The target is a DUF721 domain-containing protein from Rhodospirillales.

Target sequence: MMIARWQVQARFGHKQAAIDLMRRWWREIAPQIGWRPEQVRILTGAVGERESAIDVEVEVADLAALGAAWARLAAAEGQDAWAAELEPHIVSGTPRWTVHRVL

Starting nanobody, numbered sequentially along the chain: DVQLVESGGGSVQAGGSLRLSCAASGKPLSKYFVGWFRQAPGKEREGVAAGYIGLSVLYYADSVKGRFTVSLDNAENTVYLQMNSLKPEDTALYYCAAGDQPEDLSNAFKGFDYWGQGTQVTVSS

A model of the two together, with the target as the first chain:
Amino acid sequence: MMIARWQVQARFGHKQAAIDLMRRWWREIAPQIGWRPEQVRILTGAVGERESAIDVEVEVADLAALGAAWARLAAAEGQDAWAAELEPHIVSGTPRWTVHRVL
Amino acid sequence: DVQLVESGGGSVQAGGSLRLSCAASGKPLSKYFVGWFRQAPGKEREGVAAGYIGLSVLYYADSVKGRFTVSLDNAENTVYLQMNSLKPEDTALYYCAAGDQPEDLSNAFKGFDYWGQGTQVTVSS
Repeated sequence: MMIARWQVQARFGHKQAAIDLMRRWWREIAPQIGWRPEQVRILTGAVGERESAIDVEVEVADLAALGAAWARLAAAEGQDAWAAELEPHIVSGTPRWTVHRVL
Repeated sequence: DVQLVESGGGSVQAGGSLRLSCAASGKPLSKYFVGWFRQAPGKEREGVAAGYIGLSVLYYADSVKGRFTVSLDNAENTVYLQMNSLKPEDTALYYCAAGDQPEDLSNAFKGFDYWGQGTQVTVSS
């Protein structure tokens, strides 16, 4: 079991717009790659992490499943347009993935 | 299919910066696993950076981590390699490549189908 986490830093004053776009991603893009609501969490900083940080955390079975999901996401309808809509609300260069194995 | 053309190579002194461009014609680079490679004279070609750049799925060689970054401009269908804090050992012919996702994600630098002609980077001390 793996936890894959995608994080961005929202620009000052733009956090709600970024959250709204991530909720829309969950409705419109996630189904195309087979991710269900129970697999996904949207998180923000409370203690030890910046409140400007927004994380999308997803459970996947293994690295092969994650790789397949990434390939489907690259091909998904609307993903490029969604990313372009998000870009003005986040700090450039902050989107990143981290992947952890569940022990 | 996609055709790739690199540009932006040149000569700089150690500590300098360069930005390489990889312009694509054909399908959007956002749909490919895209990589940068380099080959110094008498050495094997090595991977520098690769991934689904538009998704921020990024792999960097240890030798360039923290100094090099990749980015994608979807409107221009162009991938960039920003190279900072350049060293003489970064001297090489740099290639852009694209392909489907590698079968084994533990080796992100295999399985590329489409290649550019390369652009020369020379870093003098």

All structures and binding outcomes here are model predictions, not measurements.

## Design 1

The nanobody receives p.Gly54Ser/p.Leu55Ile/p.Leu105Ile/p.Ser106Leu. In CDR2, Leu55 lies against target Leu73, Ala74 and Gln79, and its backbone hydrogen-bonds to target Trp97. In CDR3, Leu105 meets target Trp70. Gly54 and Ser106 have no lasting contacts.

This design ranks higher than the start and becomes the best design so far. Ile55 adds target Trp70 to its contacts, Ile105 and Leu106 reach target Leu63, and Ser54 grazes target Asp80. Binder Lys31 gains target Ala75, while binder Gln101 loses target Gly67. Wider coverage of nonpolar helix surface probably helps, though no single mutation can be credited.

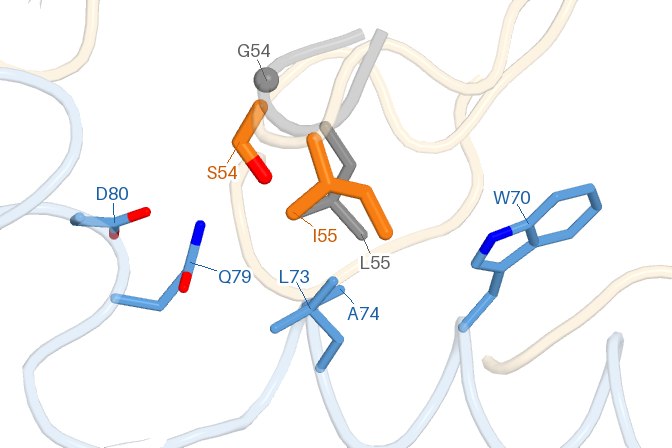
Mutations p.Leu55Ile/p.Gly54Ser near target Trp70, Leu73 and Asp80, with old side chains gray, new ones orange and target residues blue. Only one of the repeated predictions is pictured each time, with dashes for its possible hydrogen bonds; some don't hold up in repeat predictions, and the text doesn't count them.

## Design 2

Next comes p.Tyr52Glu/p.Ser56Asn/p.Tyr59Ile/p.Ile105Thr. Tyr52 covers target Trp70, Ala71 and Ala74, Ser56 meets target Pro95, Tyr59 brushes Trp70, and Ile105 contacts the target's Leu63 and Trp70.

The design ranks far lower and cannot be placed reliably on the target. Putting charged and polar groups against a nonpolar patch is a plausible cause.

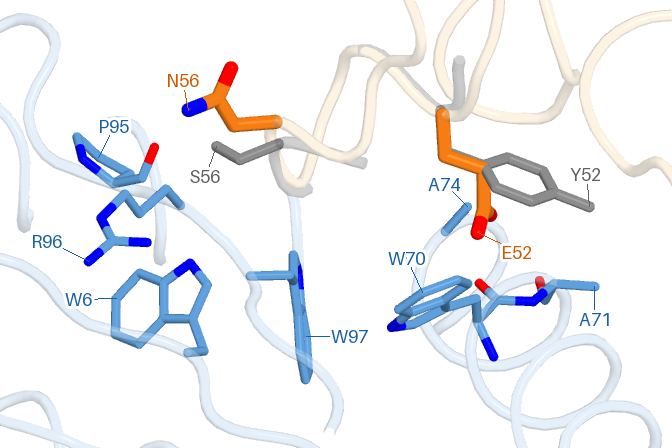
Mutations p.Tyr52Glu/p.Ser56Asn, overlaid on the earlier pose, near target Trp70, Ala74 and Pro95.

## Design 3

The mutations p.Pro102Leu/p.Ala108Pro alter CDR3 residues that make no persistent target contact.

They are expected to enhance affinity, and this becomes the best design so far. Leu102 rests on target Trp70, and binder Ile105 gains target Gly67. Pro108 stays off the target, so the benefit may come from added packing, altered loop shape or both.

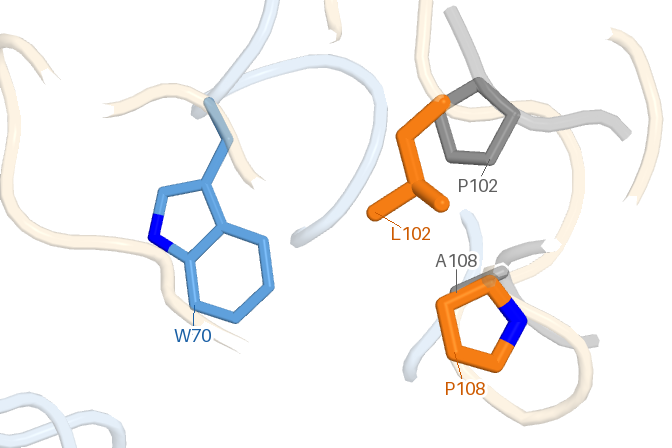
Mutations p.Pro102Leu/p.Ala108Pro, shown with target Trp70.

## Design 4

In p.Lys31Phe/p.Ile55Leu, Ile55 reverts at its site beside target Trp70 and Leu73. Lys31, in CDR1, forms a salt bridge with target Asp80, hydrogen-bonds to the target's Ala74 backbone and touches its Ala75.

A large reduction in affinity is predicted. Phe31 keeps only Ala75, while Leu55 retains isoleucine's partners. The lost polar interactions are the most visible explanation, although position 55 may contribute.

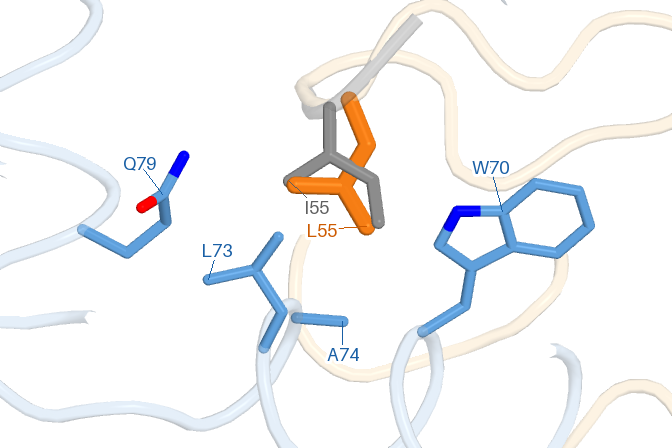
Mutation p.Ile55Leu beside target Trp70, Leu73, Ala74 and Gln79.

## Design 5

This design carries p.Ser30Thr/p.Ser54Met/p.Ser56Arg/p.Leu102Phe. Ser30 hydrogen-bonds to target Asp80, Ser54 grazes target Asp80 and Ala83, Ser56 meets target Pro95, and Leu102 meets target Trp70.

It ranks far below design 3. Thr30 keeps its hydrogen bond, Met54 settles against Ala83, and Arg56 adds a hydrogen bond to the Pro95 backbone. Phe102 shifts to target Gly67, and binder Val57 loses target Trp97. The larger side chains may disturb the fit despite their new contacts.

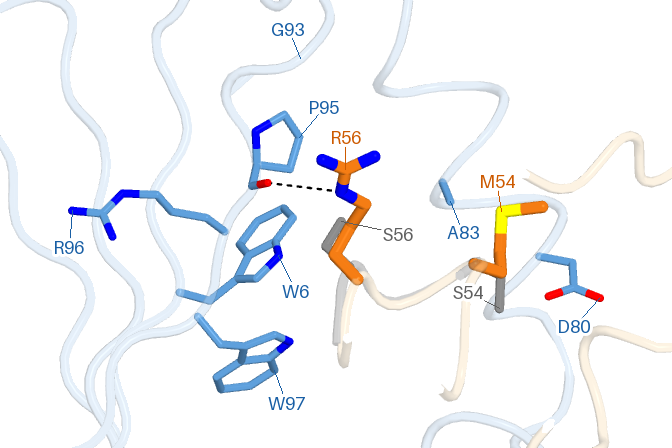
Mutations p.Ser56Arg/p.Ser54Met near target Asp80, Ala83 and Pro95.

## Design 6

With p.Ser54Gly/p.Ile55Leu/p.Asn107Asp/p.Pro108Ile, CDR2 returns to its starting sequence. Ser54 lightly touches target Asp80 and Ala83, and Ile55 lies against the helix bearing target Trp70. Asn107 and Pro108 are off the interface.

The result ranks lower. Gly54, Asp107 and Ile108 form no lasting contacts. Binder Leu55 and Leu102 lose Trp70, binder Lys31 loses target Ala75, and binder Ile105 loses target Leu66. Such scattered losses suggest a looser fit across the loops.

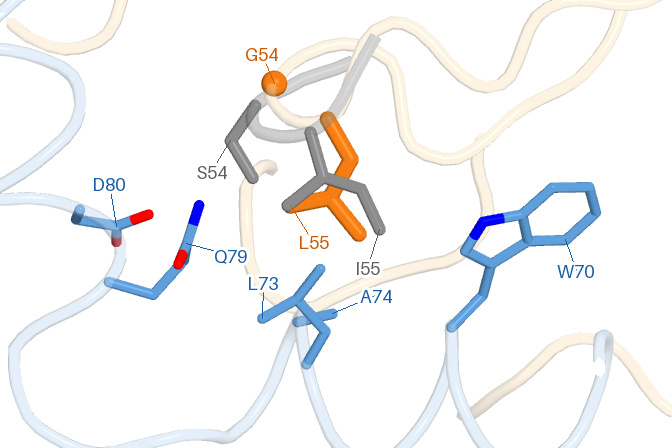
Mutations p.Ile55Leu/p.Ser54Gly near target Trp70, Leu73 and Asp80.

## Design 7

The set p.Lys31Leu/p.Ser56Asp/p.Leu102Gln/p.Ile105Leu spans all three loops. Lys31 pairs with target Asp80, Ser56 meets target Pro95, Leu102 meets target Trp70, and Ile105 covers target Leu63, Leu66, Gly67 and Trp70.

Affinity is expected to fall sharply, and no dependable binding geometry emerges. Removing the positive charge near Asp80 while placing polar groups beside nonpolar surface may be responsible.

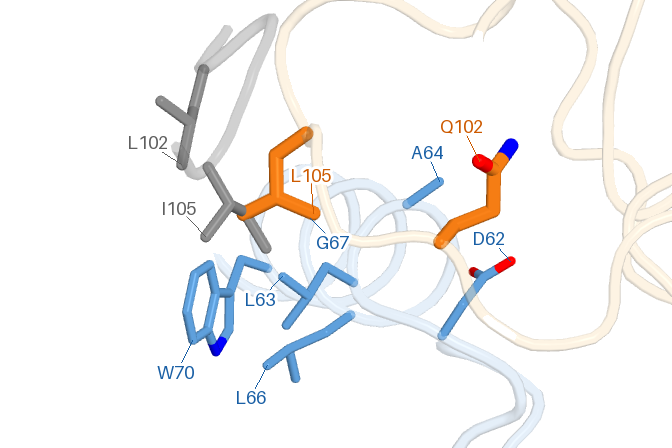
Mutations p.Ile105Leu/p.Leu102Gln near target Leu63, Leu66, Gly67 and Trp70.

## Design 8

Both mutations in p.Ser56Asn/p.Tyr59Arg fall in CDR2, where Ser56 contacts target Pro95 and Tyr59 skims target Trp70.

This design ranks lower than design 3. Asn56 keeps Pro95 and gains a hydrogen bond to target Trp6, while Arg59 has no steady partner. The contacts do not readily explain the decline, though Tyr59 may help support the loop.

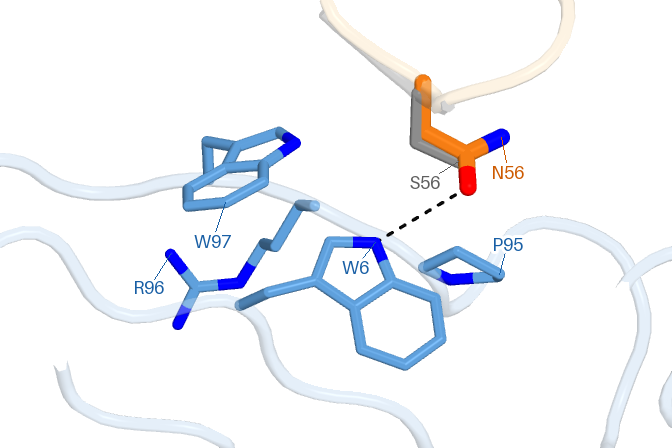
Mutation p.Ser56Asn near target Trp6, Pro95 and Trp97.

## Design 9

Here the mutations are p.Ser54Arg/p.Ile55Met/p.Ser56Pro/p.Leu102Trp. Ser54 grazes target Asp80 and Ala83, Ile55 links the target's helical surface to its Trp97, Ser56 meets target Pro95, and Leu102 meets target Trp70.

The design ranks much lower, with its placement left uncertain. Proline could distort the backbone beside the hydrogen bond to Trp97, and the bulkier residues could crowd the interface.

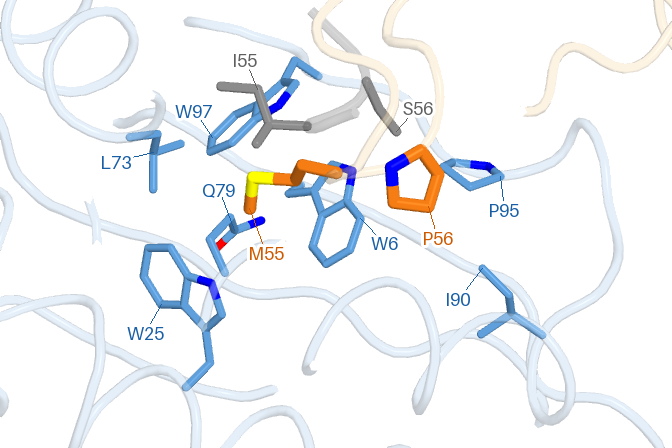
Mutations p.Ile55Met/p.Ser56Pro near target Leu73, Pro95 and Trp97.

## Design 10

CDR3 receives p.Asp100Glu/p.Gln101Glu/p.Leu102Val/p.Asp113Ser. Gln101 brushes target Ala71 and Leu102 rests on target Trp70, while neither aspartate has a lasting contact.

The ranking is essentially unchanged, so design 3 stays. Glu101 still brushes Ala71, and Val102 only grazes target Gly67. Binder Lys31 loses its salt bridge and moves its hydrogen bond from the backbone of target Ala74 to that of Ala75. Neither that bridge nor position 102's contact with Trp70 appears indispensable.

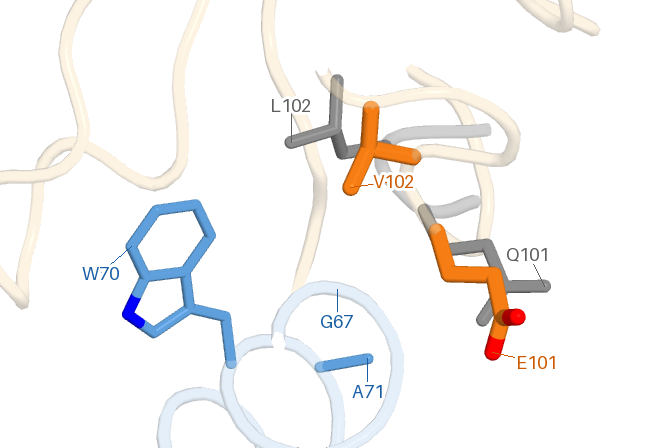
Mutations p.Leu102Val/p.Gln101Glu near target Gly67, Trp70 and Ala71.

## Design 11

In p.Ser30Tyr/p.Lys31Leu/p.Ile55Leu/p.Ile105Phe, the original Ser30 and Lys31 both engage target Asp80, and both isoleucines contact target Trp70 and nearby helix residues.

These mutations are expected to reduce affinity greatly. Tyr30 merely grazes target Ala74, and Leu31 keeps only target Ala75. Leu55 and Phe105 retain their predecessors' partners, but binder Leu106 loses target Leu63. Binder Asn74 now hydrogen-bonds to Asp80, apparently too little to replace CDR1's polar contacts.

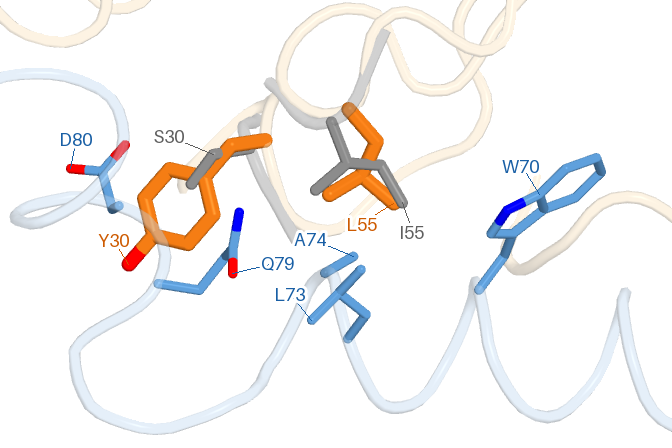
Mutations p.Ile55Leu/p.Ser30Tyr near target Trp70, Ala74 and Asp80.

## Design 12

The pair p.Lys31Val/p.Tyr59Ile replaces the lysine facing target Ala74, Ala75 and Asp80, and the tyrosine skimming target Trp70.

It ranks below the best design so far. Val31 retains only Ala75, and Ile59 has no steady contact. The result fits a preference for a polar, positive residue at 31, although losing Tyr59 could also matter.

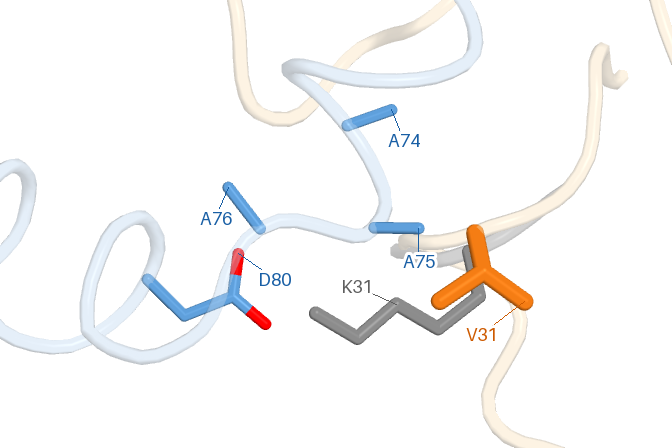
Mutation p.Lys31Val near target Ala74, Ala75 and Asp80.

## Design 13

The next set is p.Ser30Thr/p.Ile55Arg/p.Ser56Thr/p.Tyr59Phe. Ser30 hydrogen-bonds to target Asp80, Ile55 contacts target Trp70, Leu73, Ala74 and Gln79, Ser56 meets target Pro95, and Tyr59 brushes Trp70.

Predicted affinity drops steeply. Arg55 gains a salt bridge to Asp80 but gives up Trp70 and Ala74. Thr30 lacks the hydrogen bond, and binder Lys31 loses target Ala75, while Thr56 and Phe59 keep the earlier contacts. An exposed charge pair is probably poor compensation for hydrophobic packing.

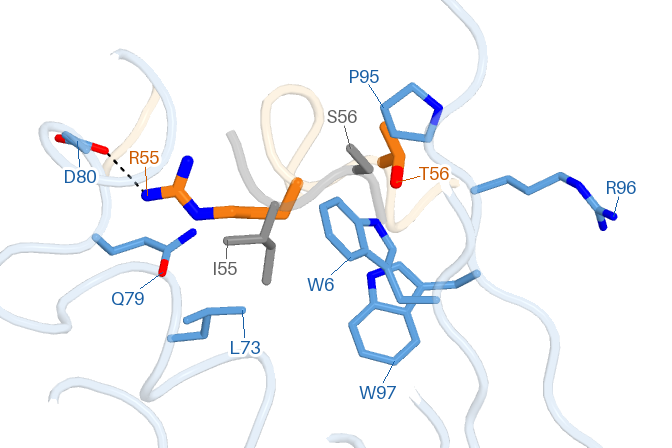
Mutations p.Ile55Arg/p.Ser56Thr near target Leu73, Asp80 and Pro95.

## Design 14

This design introduces p.Lys31Arg/p.Ser54Met/p.Ser56Gly/p.Ile105Val. Lys31 pairs with target Asp80, which Ser54 grazes. Ser56 meets target Pro95, and Ile105 covers target Leu63, Leu66, Gly67 and Trp70.

It ranks about level with design 3, which is retained. Arg31 lightly touches target Ala74, Ala75 and Glu77, and binder Asn74 hydrogen-bonds to Asp80. Met54 and Gly56 make only glancing contacts, while Val105 holds Leu63 and Trp70. Keeping a positive charge at 31 and a beta-branched hydrophobic residue at 105 may explain the tolerance.

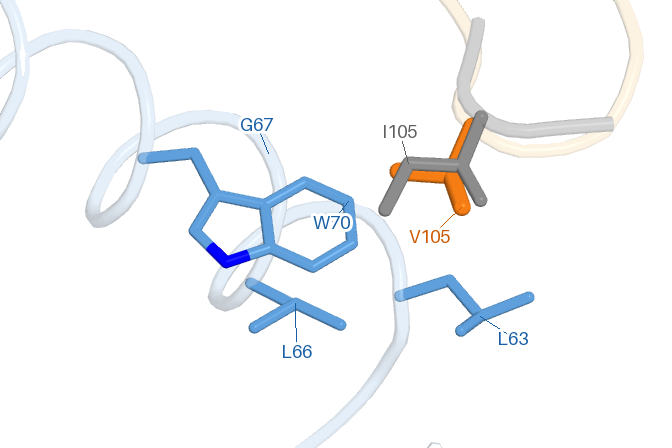
Mutation p.Ile105Val near target Leu63, Leu66, Gly67 and Trp70.

## Design 15

The mutations p.Leu102Ile/p.Leu106Val replace the leucines touching target Trp70 and Leu63, respectively.

Little change in affinity is expected, and design 3 again stays. Ile102 moves to target Gly67, and Val106 only skims Leu63. These positions seem to accept similar aliphatic side chains.

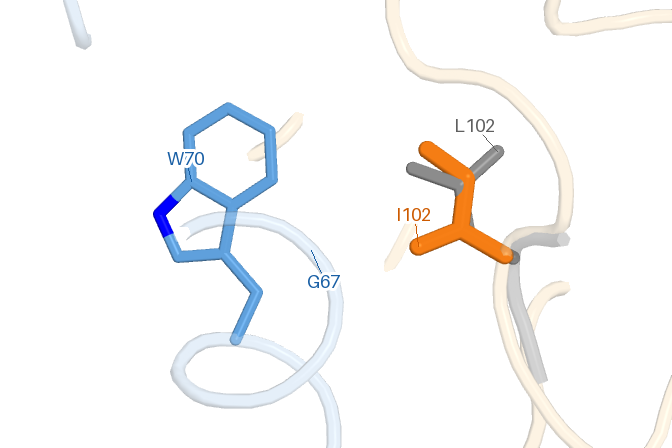
Mutation p.Leu102Ile near target Gly67 and Trp70.

## Design 16

The set p.Ile55Leu/p.Leu102Pro/p.Ile105Leu/p.Pro108Ile restores three starting residues and alters the noncontacting Pro108. Ile55, Leu102 and Ile105 all touch target Trp70.

The design ranks far lower. Pro102 leaves the target, Ile108 stays off it, both leucines keep the isoleucines' partners, and binder Gln101 gains packing against target Ala71. The contacts hardly explain so large a fall; side-chain shape and the prolines' effect on CDR3 may matter.

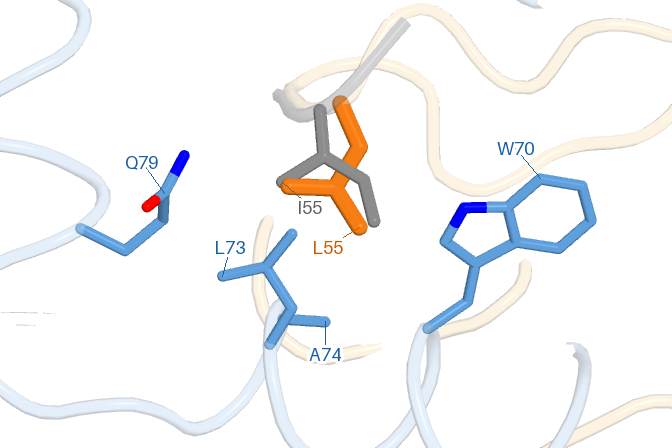
Mutation p.Ile55Leu with target Trp70, Leu73, Ala74 and Gln79.

## Design 17

In p.Ser54Gly/p.Gly99Val/p.Asp100Glu/p.Gln101Glu, the original Ser54 grazes target Asp80 and Ala83, and Gln101 brushes target Ala71. Gly99 and Asp100 have no lasting contacts.

This design ranks higher and replaces design 3. Glu101 sits more firmly against Ala71 and Gly54 skims Ala83, while Val99 and Glu100 stay off the target. Binder Leu102 loses target Trp70, and binder Ile105 loses target Gly67. Both glutamates also appear in the neutral design 10, so Val99 may help by shaping CDR3, but its effect is not isolated.

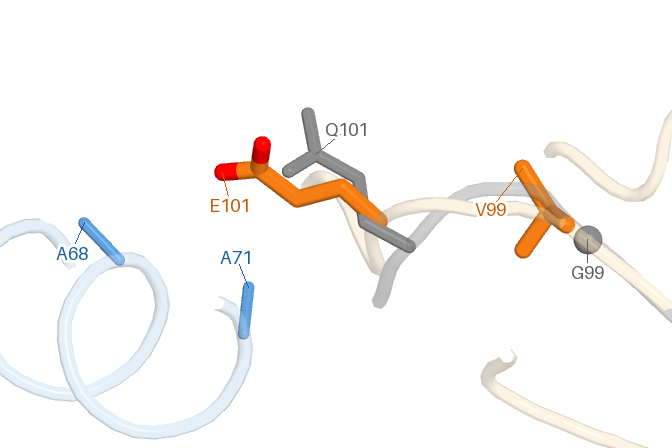
Mutations p.Gln101Glu/p.Gly99Val near target Ala68 and Ala71.

## What the predictions favor

Design 17 is the best overall. It ranks far higher than the start, has a confidently predicted interface, and carries p.Leu55Ile/p.Gly99Val/p.Asp100Glu/p.Gln101Glu/p.Pro102Leu/p.Leu105Ile/p.Ser106Leu/p.Ala108Pro.

Final sequence: DVQLVESGGGSVQAGGSLRLSCAASGKPLSKYFVGWFRQAPGKEREGVAAGYIGISVLYYADSVKGRFTVSLDNAENTVYLQMNSLKPEDTALYYCAAVEELEDILNPFKGFDYWGQGTQVTVSS

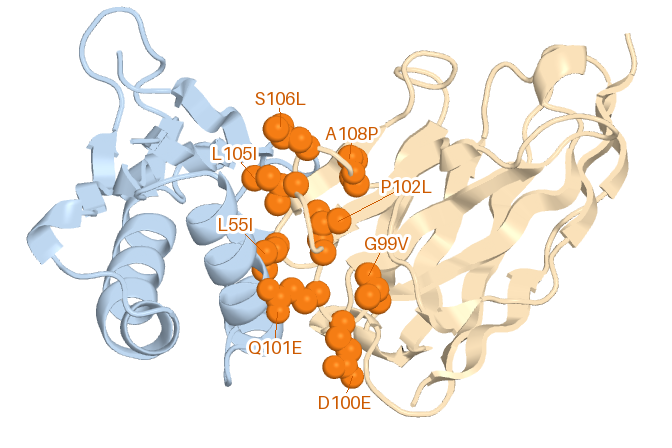
The final complex, with the target pale blue, the binder pale orange and side chains that differ from the start as orange spheres.

The predictions favor hydrophobic coverage of target Trp70 and its helical neighbors by binder Tyr52, Ile55, Val57 and Ile105, with Leu106 reaching target Leu63 and Glu101 lying against target Ala71. Isoleucine is favored at 55, whose backbone bonds to target Trp97, and isoleucine or valine at 105. Near target Asp80, the preference is for binder Ser30 and a positive residue at 31. A small residue suits binder position 56, beside target Pro95, and a medium aliphatic one suits 102.

Lower-ranking designs suggest avoiding hydrophobic residues at binder position 31, charges at 52 or 55, larger residues at 30 or 56, aromatic rings at 102, and the loss of Tyr59 or Pro108. These mutations always come in combinations, so each preference remains an inference. New hydrogen bonds or salt bridges do not by themselves secure a higher predicted affinity.